Engineer: The target is a thioesterase domain-containing protein from Corynebacterium, possibly just one domain of it. Its sequence is: MHTYSHRVRYHEVDGQGYLFNARYLEIADVAFTELARALGLEITPTDENDFDPSVVTAALEYRSPARFDDVLDVDVTVTHVGRSSFSVVLTVTTGERHVNTIKLTYVNVDAPNARSRPLSPTAAAALRDILDT

Our 64-residue starting minibinder is: SMKIVVTASYEDGRITITLELRDPDDGSFSNLRFKLRMLLLVEDAYKEFLRSSDKVVVYVVEFN

Here is the predicted structure of the unmutated complex.
Amino acid sequence: MHTYSHRVRYHEVDGQGYLFNARYLEIADVAFTELARALGLEITPTDENDFDPSVVTAALEYRSPARFDDVLDVDVTVTHVGRSSFSVVLTVTTGERHVNTIKLTYVNVDAPNARSRPLSPTAAAALRDILDT
Amino acid sequence: SMKIVVTASYEDGRITITLELRDPDDGSFSNLRFKLRMLLLVEDAYKEFLRSSDKVVVYVVEFN
């Protein structure tokens, strides 16, 4: 389990003071990137990078709204590790209130060839080490 | 051509939005372009759902 924290900024809210609905996906992607960094799996925009995850599925369950100045804690859990893909569940809370649940499925891509490619043994092992924790 | 299936539904007091990439072809795995497209679709899906009288809305968006 890995936690990322985000304070809701004034430019991120609508006229009612609620966090824009798409911002949850942005925050989720940042939280995943911080997990990848913690695992030593940095995402770089080079053709030589063997870890290049691309989102193929995103599901967002809106449970209660986040508001300006809320501090959102994002817990990231790896729920599935396949040959070329993996899934995470991101749980967004503020204090004890459940705000959103986000499920992402990534595919490791070979960008020059526009194809999926297997996770390296190192990446697969790192993800499996934290699977279902 | 890249297709994204967009589902918006309401059950048990919760709105769920699902975005799924279907039938990816050459160039569809550009991480930056895909992320931008998904952000735009989340806001549109939520607004389309609020306008709908149905409990479930499903549609497909195609990109060049």

Where does it sit?

Analyst: Its second strand pairs with the target strand running from Val56 to Tyr62, while its helix lies against the target helix bearing Ala22 and Asp29. Every structure and outcome here is computed, with none measured.

Engineer: Binder Ile17 pairs with target Leu60 and touches Tyr62, and binder Asn31 hydrogen-bonds to target Pro53. Binder Leu39 and Glu43 meet the target around Ala22. Does p.Ile17Ser/p.Asn31Gln/p.Leu39Met/p.Glu43Asp disrupt association?

Analyst: Yes, severely: no reliable complex is predicted, so we stay with the starting design. Serine may lose hydrophobic packing and aspartate may fall short of the target's backbone, but neither is tested alone.

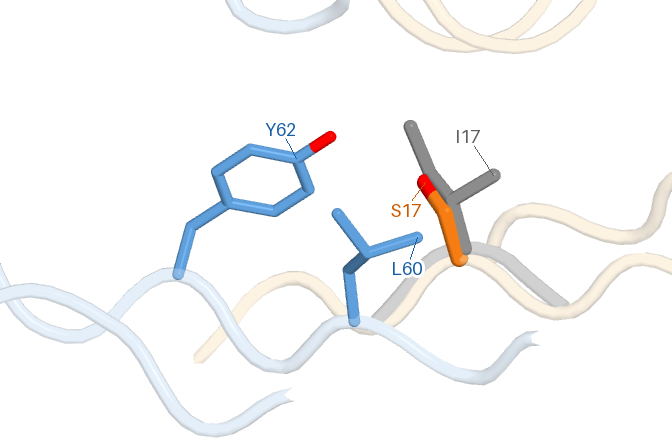
p.Ile17Ser near target Leu60 and Tyr62, with the old side chain gray, the new one orange and target residues blue. Each close-up shows one of several predicted models, with close polar atoms joined by dashes; only those that persist from model to model count as bonds in the text.

Engineer: Binder Ile15 and Leu21 pair with target Tyr62 and Val56. Binder Glu20 grazes the target, and Phe29 rests on target Val56, Val107 and Val109. Is p.Ile15Thr/p.Glu20Lys/p.Leu21Asn/p.Phe29Met expected to enhance or reduce affinity?

Analyst: Expected to do neither. The backbone pairing survives, and Met29 loses steady contact while binder Pro24 reaches target Val56, perhaps compensating.

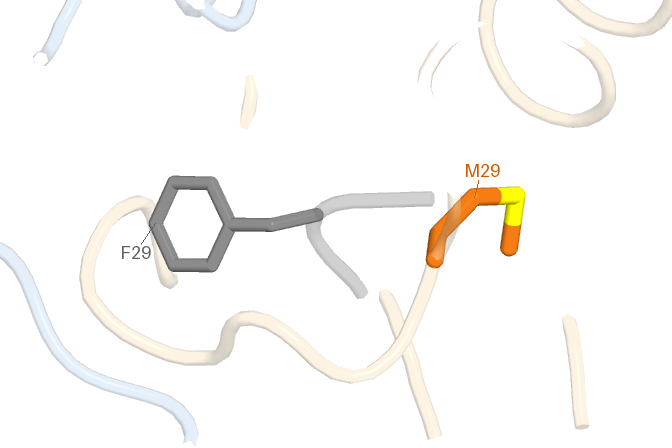
p.Phe29Met, with the old binder laid onto the new pose and no target residue close enough to draw.

Engineer: Say we engineer in p.Leu19Arg/p.Phe29Leu, where binder Leu19 pairs with target Ala58 and Phe29 covers those valines. Gain, loss or no real change?

Analyst: A large predicted loss, with no dependable pose. Since position 29 accepted methionine, I suspect the charged arginine within the paired strand.

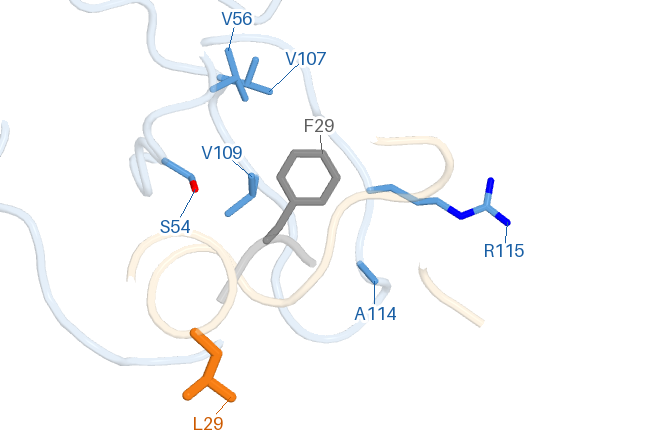
p.Phe29Leu laid onto the earlier pose, near target Val56, Val107 and Val109.

Engineer: Give me a call on p.Phe29Tyr alone, at the same valine patch: keep, cut or indifferent?

Analyst: Indifferent; predicted binding is flat. Tyrosine touches target Val109 and Arg115, apparently trading one set of contacts for another.

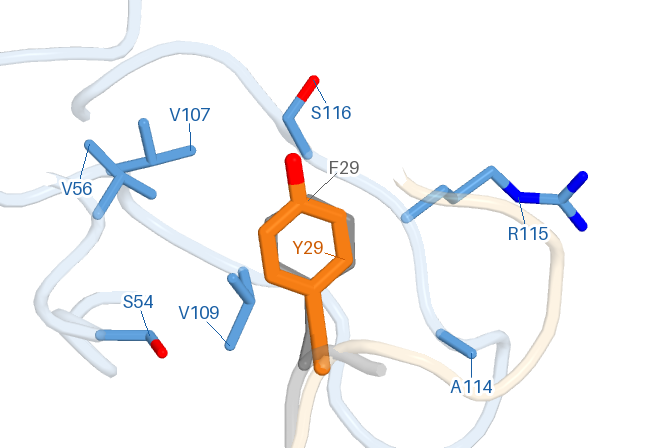
p.Phe29Tyr near target Val109 and Arg115.

Engineer: Binder Arg14 forms a salt bridge with target Glu61, and binder Tyr46 lies against target Asn21 and Tyr62. With binder Leu21 and Phe29 both on target Val56, does p.Arg14Lys/p.Leu21Phe/p.Phe29Trp/p.Tyr46Arg disrupt association?

Analyst: Yes, predicted association collapses, leaving no trustworthy pose. Larger rings might crowd that valine, or the lost tyrosine might matter.

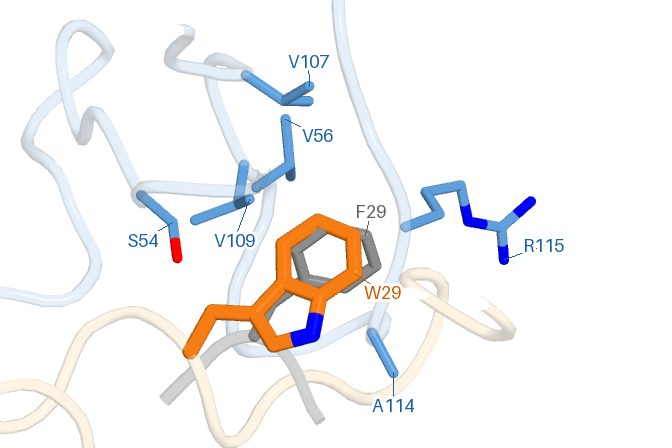
p.Phe29Trp near target Val56, Val107 and Val109.

Engineer: Binder Asn31 hydrogen-bonds to the backbone of target Pro53. Is p.Asn31Asp enhancing or reducing?

Analyst: Expected to be neither. Aspartate lacks the amide donor and only brushes target Pro53 through Val55, so that bond seems dispensable.

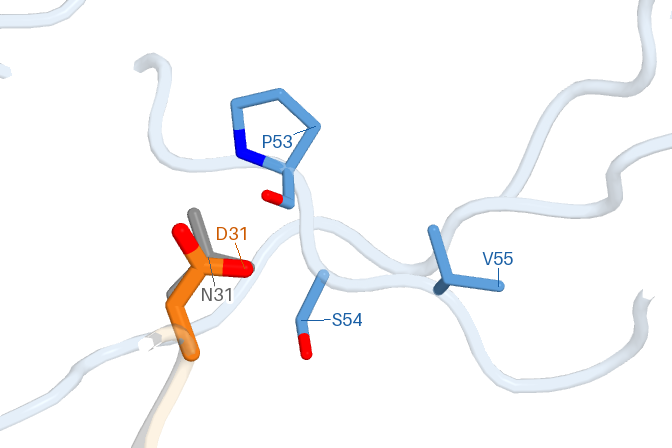
p.Asn31Asp beside target Pro53, Ser54 and Val55.

Engineer: Binder Glu43 touches target Phe20 and hydrogen-bonds to the backbone of Asn21 and Ala22. Say we make p.Phe29Val/p.Glu43Lys, also shrinking the residue on the valine patch. Gain or loss?

Analyst: A predicted loss. Val29 leaves the patch and bonds through its backbone to target Ser54, while Lys43 hardly makes contact. Backbone amides at a helix's start suit a carboxylate, so losing glutamate is the likelier cause.

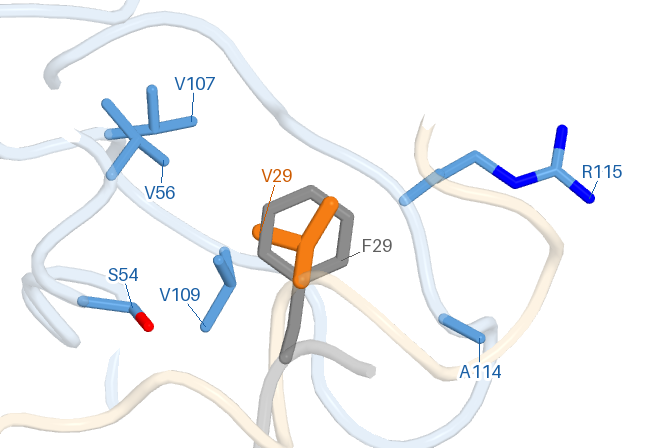
p.Phe29Val near target Ser54 and Val56.

Engineer: What's the call on p.Ile15Met/p.Glu20Leu? Binder Ile15 pairs with target Tyr62, and binder Glu20 skims target Val56 and Thr57.

Analyst: Cut; predicted binding worsens and the pose becomes uncertain. Both positions accepted other residues earlier, and the contacts don't explain this result.

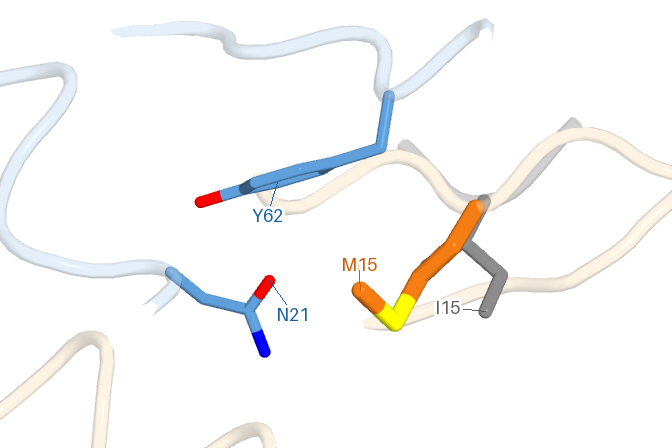
p.Ile15Met near target Asn21 and Tyr62.

Engineer: Binder Arg14 bridges to target Glu61 but also lies close to target Arg63. Does p.Arg14Val disrupt association?

Analyst: No, association is predicted to improve, making this the working design. Valine still touches both residues, and binder Thr16 now meets target Glu61. Relieving charge repulsion with a strand-favoring residue may outweigh the lost salt bridge.

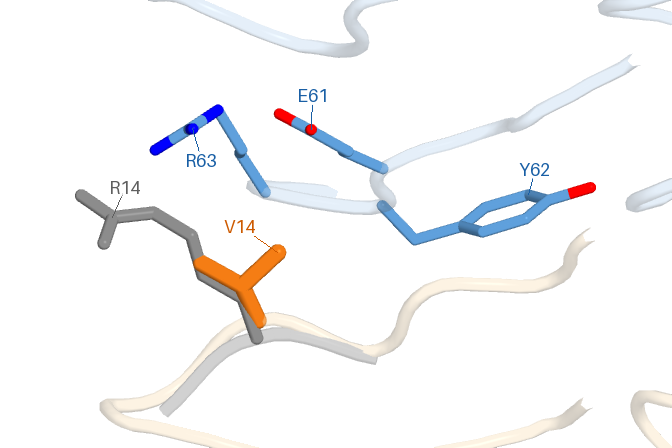
p.Arg14Val beside target Glu61, Tyr62 and Arg63.

Engineer: Binder Ile17 lies against target Tyr62, and binder Met38 against target Val55 and Ala58. Is p.Ile17Phe/p.Met38Tyr enhancing or reducing?

Analyst: Expected to be strongly reducing, with no credible pose. Aromatic rings may be too bulky where the binder's strand and helix meet the target.

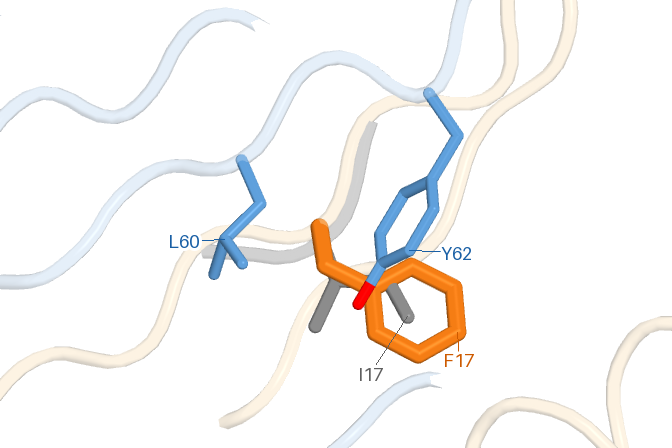
p.Ile17Phe near target Leu60 and Tyr62.

Engineer: Say we introduce p.Leu19Thr/p.Met38Asp, changing two binder residues that meet target Ala58. Gain or loss?

Analyst: A large predicted loss, again without a reliable pose. Both add polarity to a hydrophobic region, and burying aspartate could be especially costly.

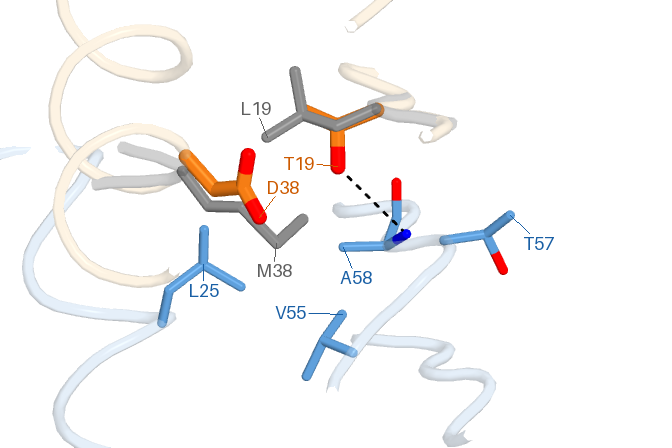
p.Leu19Thr/p.Met38Asp near target Leu25, Val55 and Ala58.

Engineer: Binder Ser28 has no steady contact, while Leu39 touches target Ala22, Leu25 and Glu26. Your call on p.Ser28Tyr/p.Leu39Met?

Analyst: Keep; predicted binding improves, and both join the working design. Tyr28 covers target Val56, Val107, Val109 and Arg115, while Met39 retains target Ala22 and Glu26. The ring's packing may help, though its contribution isn't isolated.

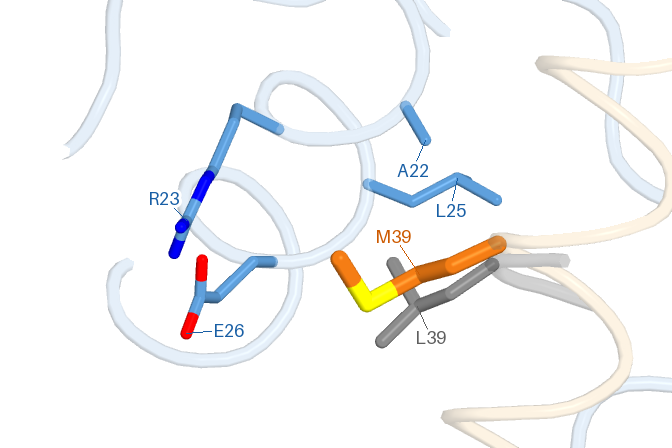
p.Leu39Met beside target Ala22, Leu25 and Glu26.

Engineer: Binder Phe29 now only grazes target Ser54, and Phe34 touches target Val55. Binder Lys35 forms a salt bridge with target Asp29, while binder Asp44 has no steady contact. Does p.Phe29Pro/p.Phe34Ala/p.Lys35Val/p.Asp44Ile disrupt association?

Analyst: No, predicted association improves greatly, and all four carry forward. Ala34 makes little contact, Val35 touches target Asp29, and Ile44 stays clear. New hydrogen bonds link binder Pro29 and Asn31 to target Ser54, Asn31 to target Asp29, and binder Tyr28 to target Ala114. Smaller side chains and a stiffer loop may let the backbone settle closer.

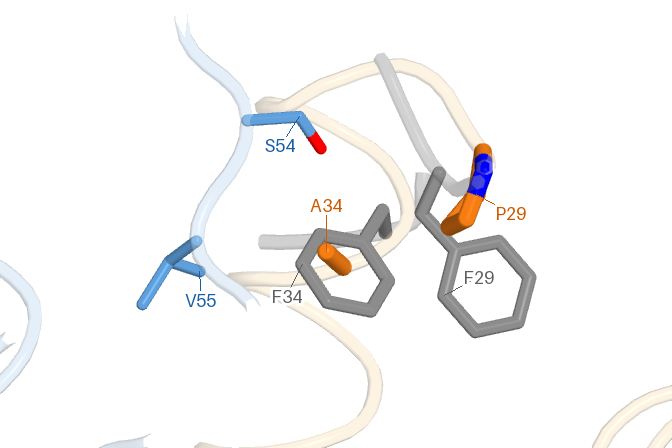
p.Phe29Pro/p.Phe34Ala beside target Ser54 and Val55.

Engineer: Binder Asp26 brushes target Ala114, and binder Val42 touches target Asn21 and Ala22. Is p.Asp26Gly/p.Val42Ile enhancing or reducing?

Analyst: Expected to be neither. Gly26 stays peripheral, while Ile42 also reaches target Leu25 and Leu60. There seems to be room for another carbon, without a net benefit.

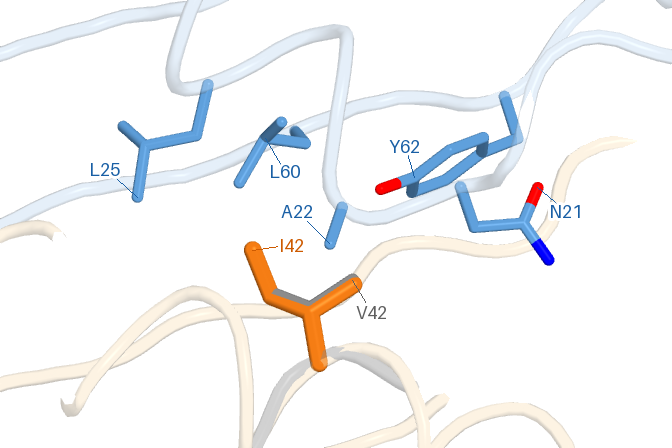
p.Val42Ile near target Ala22, Leu25 and Leu60.

Engineer: Binder Thr16 now skims target Leu60 and Glu61, and Pro29 bonds to target Ser54. Say we make p.Thr16Ile/p.Pro29Phe. Gain or loss?

Analyst: No real change is predicted. Ile16 rests on target Glu61, and Phe29 keeps the backbone bond, suggesting proline isn't essential to the earlier gain.

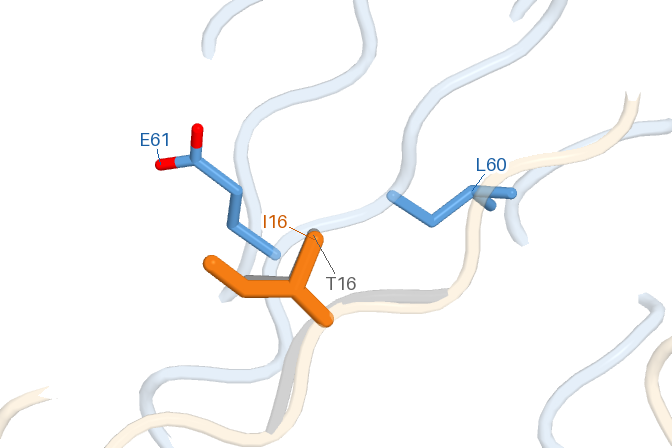
p.Thr16Ile beside target Leu60 and Glu61.

Engineer: Binder Tyr28 covers the target's valine patch, Arg115 and Ser116, and bonds to Ala114. What's the call on p.Tyr28Asp?

Analyst: Indifferent; predicted binding is flat. Aspartate has no steady contact, but binder Pro29 now meets target Ala111 and Ala114. The loop may compensate by rearranging, so tyrosine looks optional here.

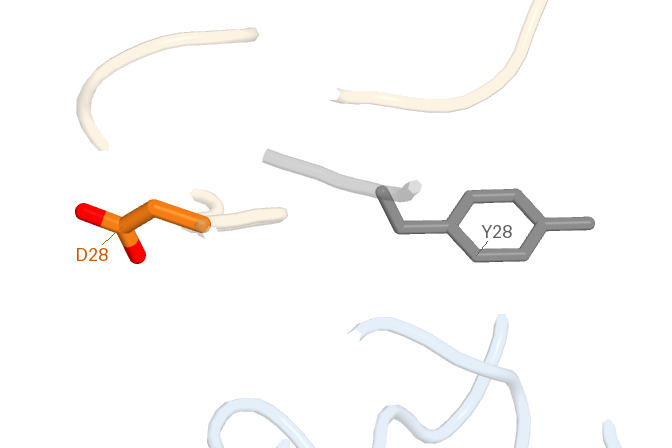
p.Tyr28Asp, with the old binder laid onto the new pose and no target residue near enough to show.

Engineer: Binder Thr7 has no steady contact, and Asp26 grazes target Ala114. Does p.Thr7Ile/p.Asp26Gly disrupt association?

Analyst: No, predicted association is unaffected. Ile7 stays clear and Gly26 only brushes target Ala114 and Arg115, so both are probably too peripheral to matter.

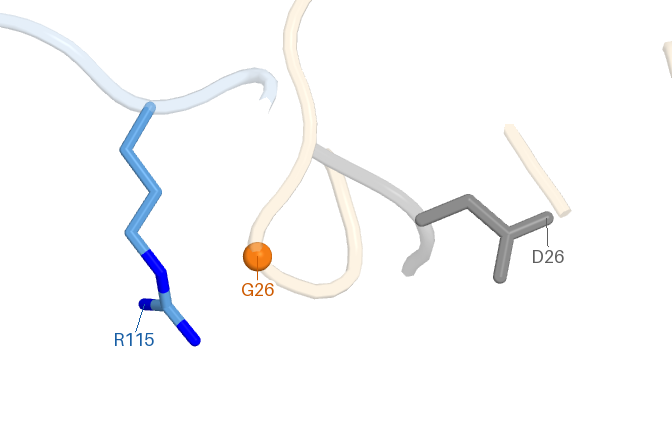
p.Asp26Gly near target Arg115, with the old binder laid onto the new pose.

Engineer: Binder Leu19 pairs with target Ala58, and Glu20 skims target Thr57. Binder Ala34 brushes target Val55, and binder Val35 touches target Asp29. Is p.Leu19Met/p.Glu20Ser/p.Ala34Tyr/p.Val35Trp enhancing or reducing?

Analyst: Expected to be strongly reducing. The strand contacts persist, Tyr34 bonds to target Val55, and Trp35 reaches target Leu25 and Val55. However, binder Asn31 loses its hydrogen bonds to target Asp29, Ser54 and Val55, possibly because the rings wedge the helix away.

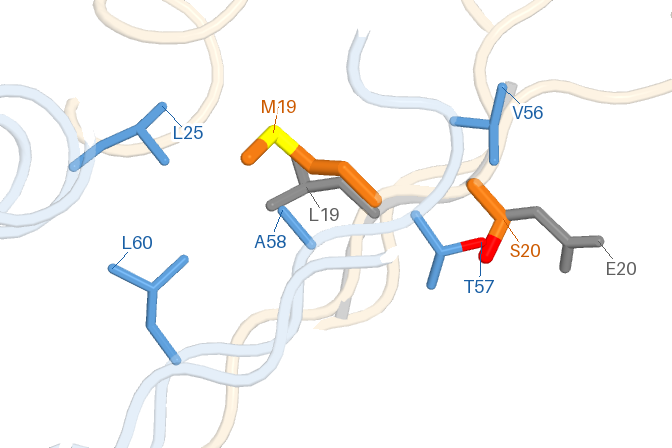
p.Leu19Met/p.Glu20Ser near target Val56, Thr57 and Ala58.

Engineer: Binder Thr18 rests on target Ala59. Say we introduce p.Thr18Glu. Gain or loss?

Analyst: No real change is predicted. Glutamate keeps that contact, probably with its charge exposed to water.

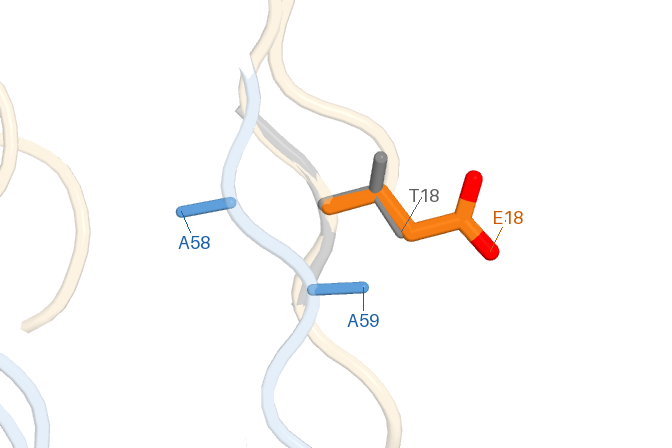
p.Thr18Glu beside target Ala58 and Ala59.

Engineer: Which design comes out best?

Analyst: The one carrying p.Arg14Val/p.Ser28Tyr/p.Phe29Pro/p.Phe34Ala/p.Lys35Val/p.Leu39Met/p.Asp44Ile. It is predicted to bind far better than the start, with a confidently modelled interface. Its sequence is: SMKIVVTASYEDGVITITLELRDPDDGYPSNLRAVLRMMLLVEIAYKEFLRSSDKVVVYVVEFN

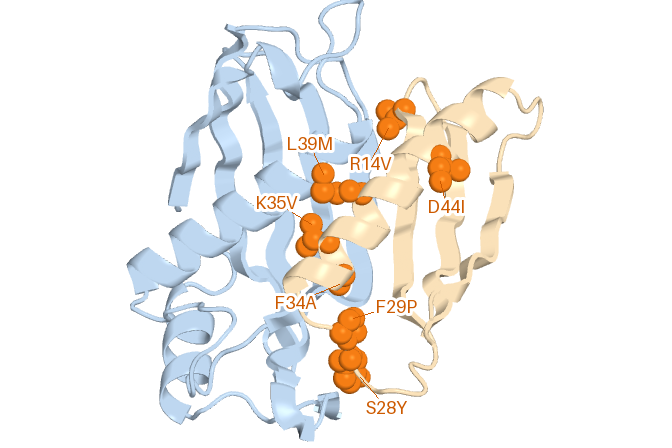
The final complex, with the target pale blue, the binder pale orange and the changed side chains as orange spheres.

Engineer: So what does this target want?

Analyst: The predictions favor a strand whose positions 15, 17, 19 and 21 pair with target Tyr62, Leu60, Ala58 and Val56, with valine over arginine at binder position 14. They favor retaining binder Ile17, Leu19 and Met38 as hydrophobic packing, medium-sized hydrophobics at 39 and 42, Glu43 against the target helix's backbone, and Tyr46 against target Tyr62. Small residues at binder 34 and 35 accompany Asn31's hydrogen bonds, while binder 18, 26, 28 and 29 tolerate variety.

They disfavor added rings or polarity around binder 17, 19 and 38, lysine at 43, and bulky rings at both 34 and 35. Those cautions come from combined substitutions, so each residue's share remains uncertain.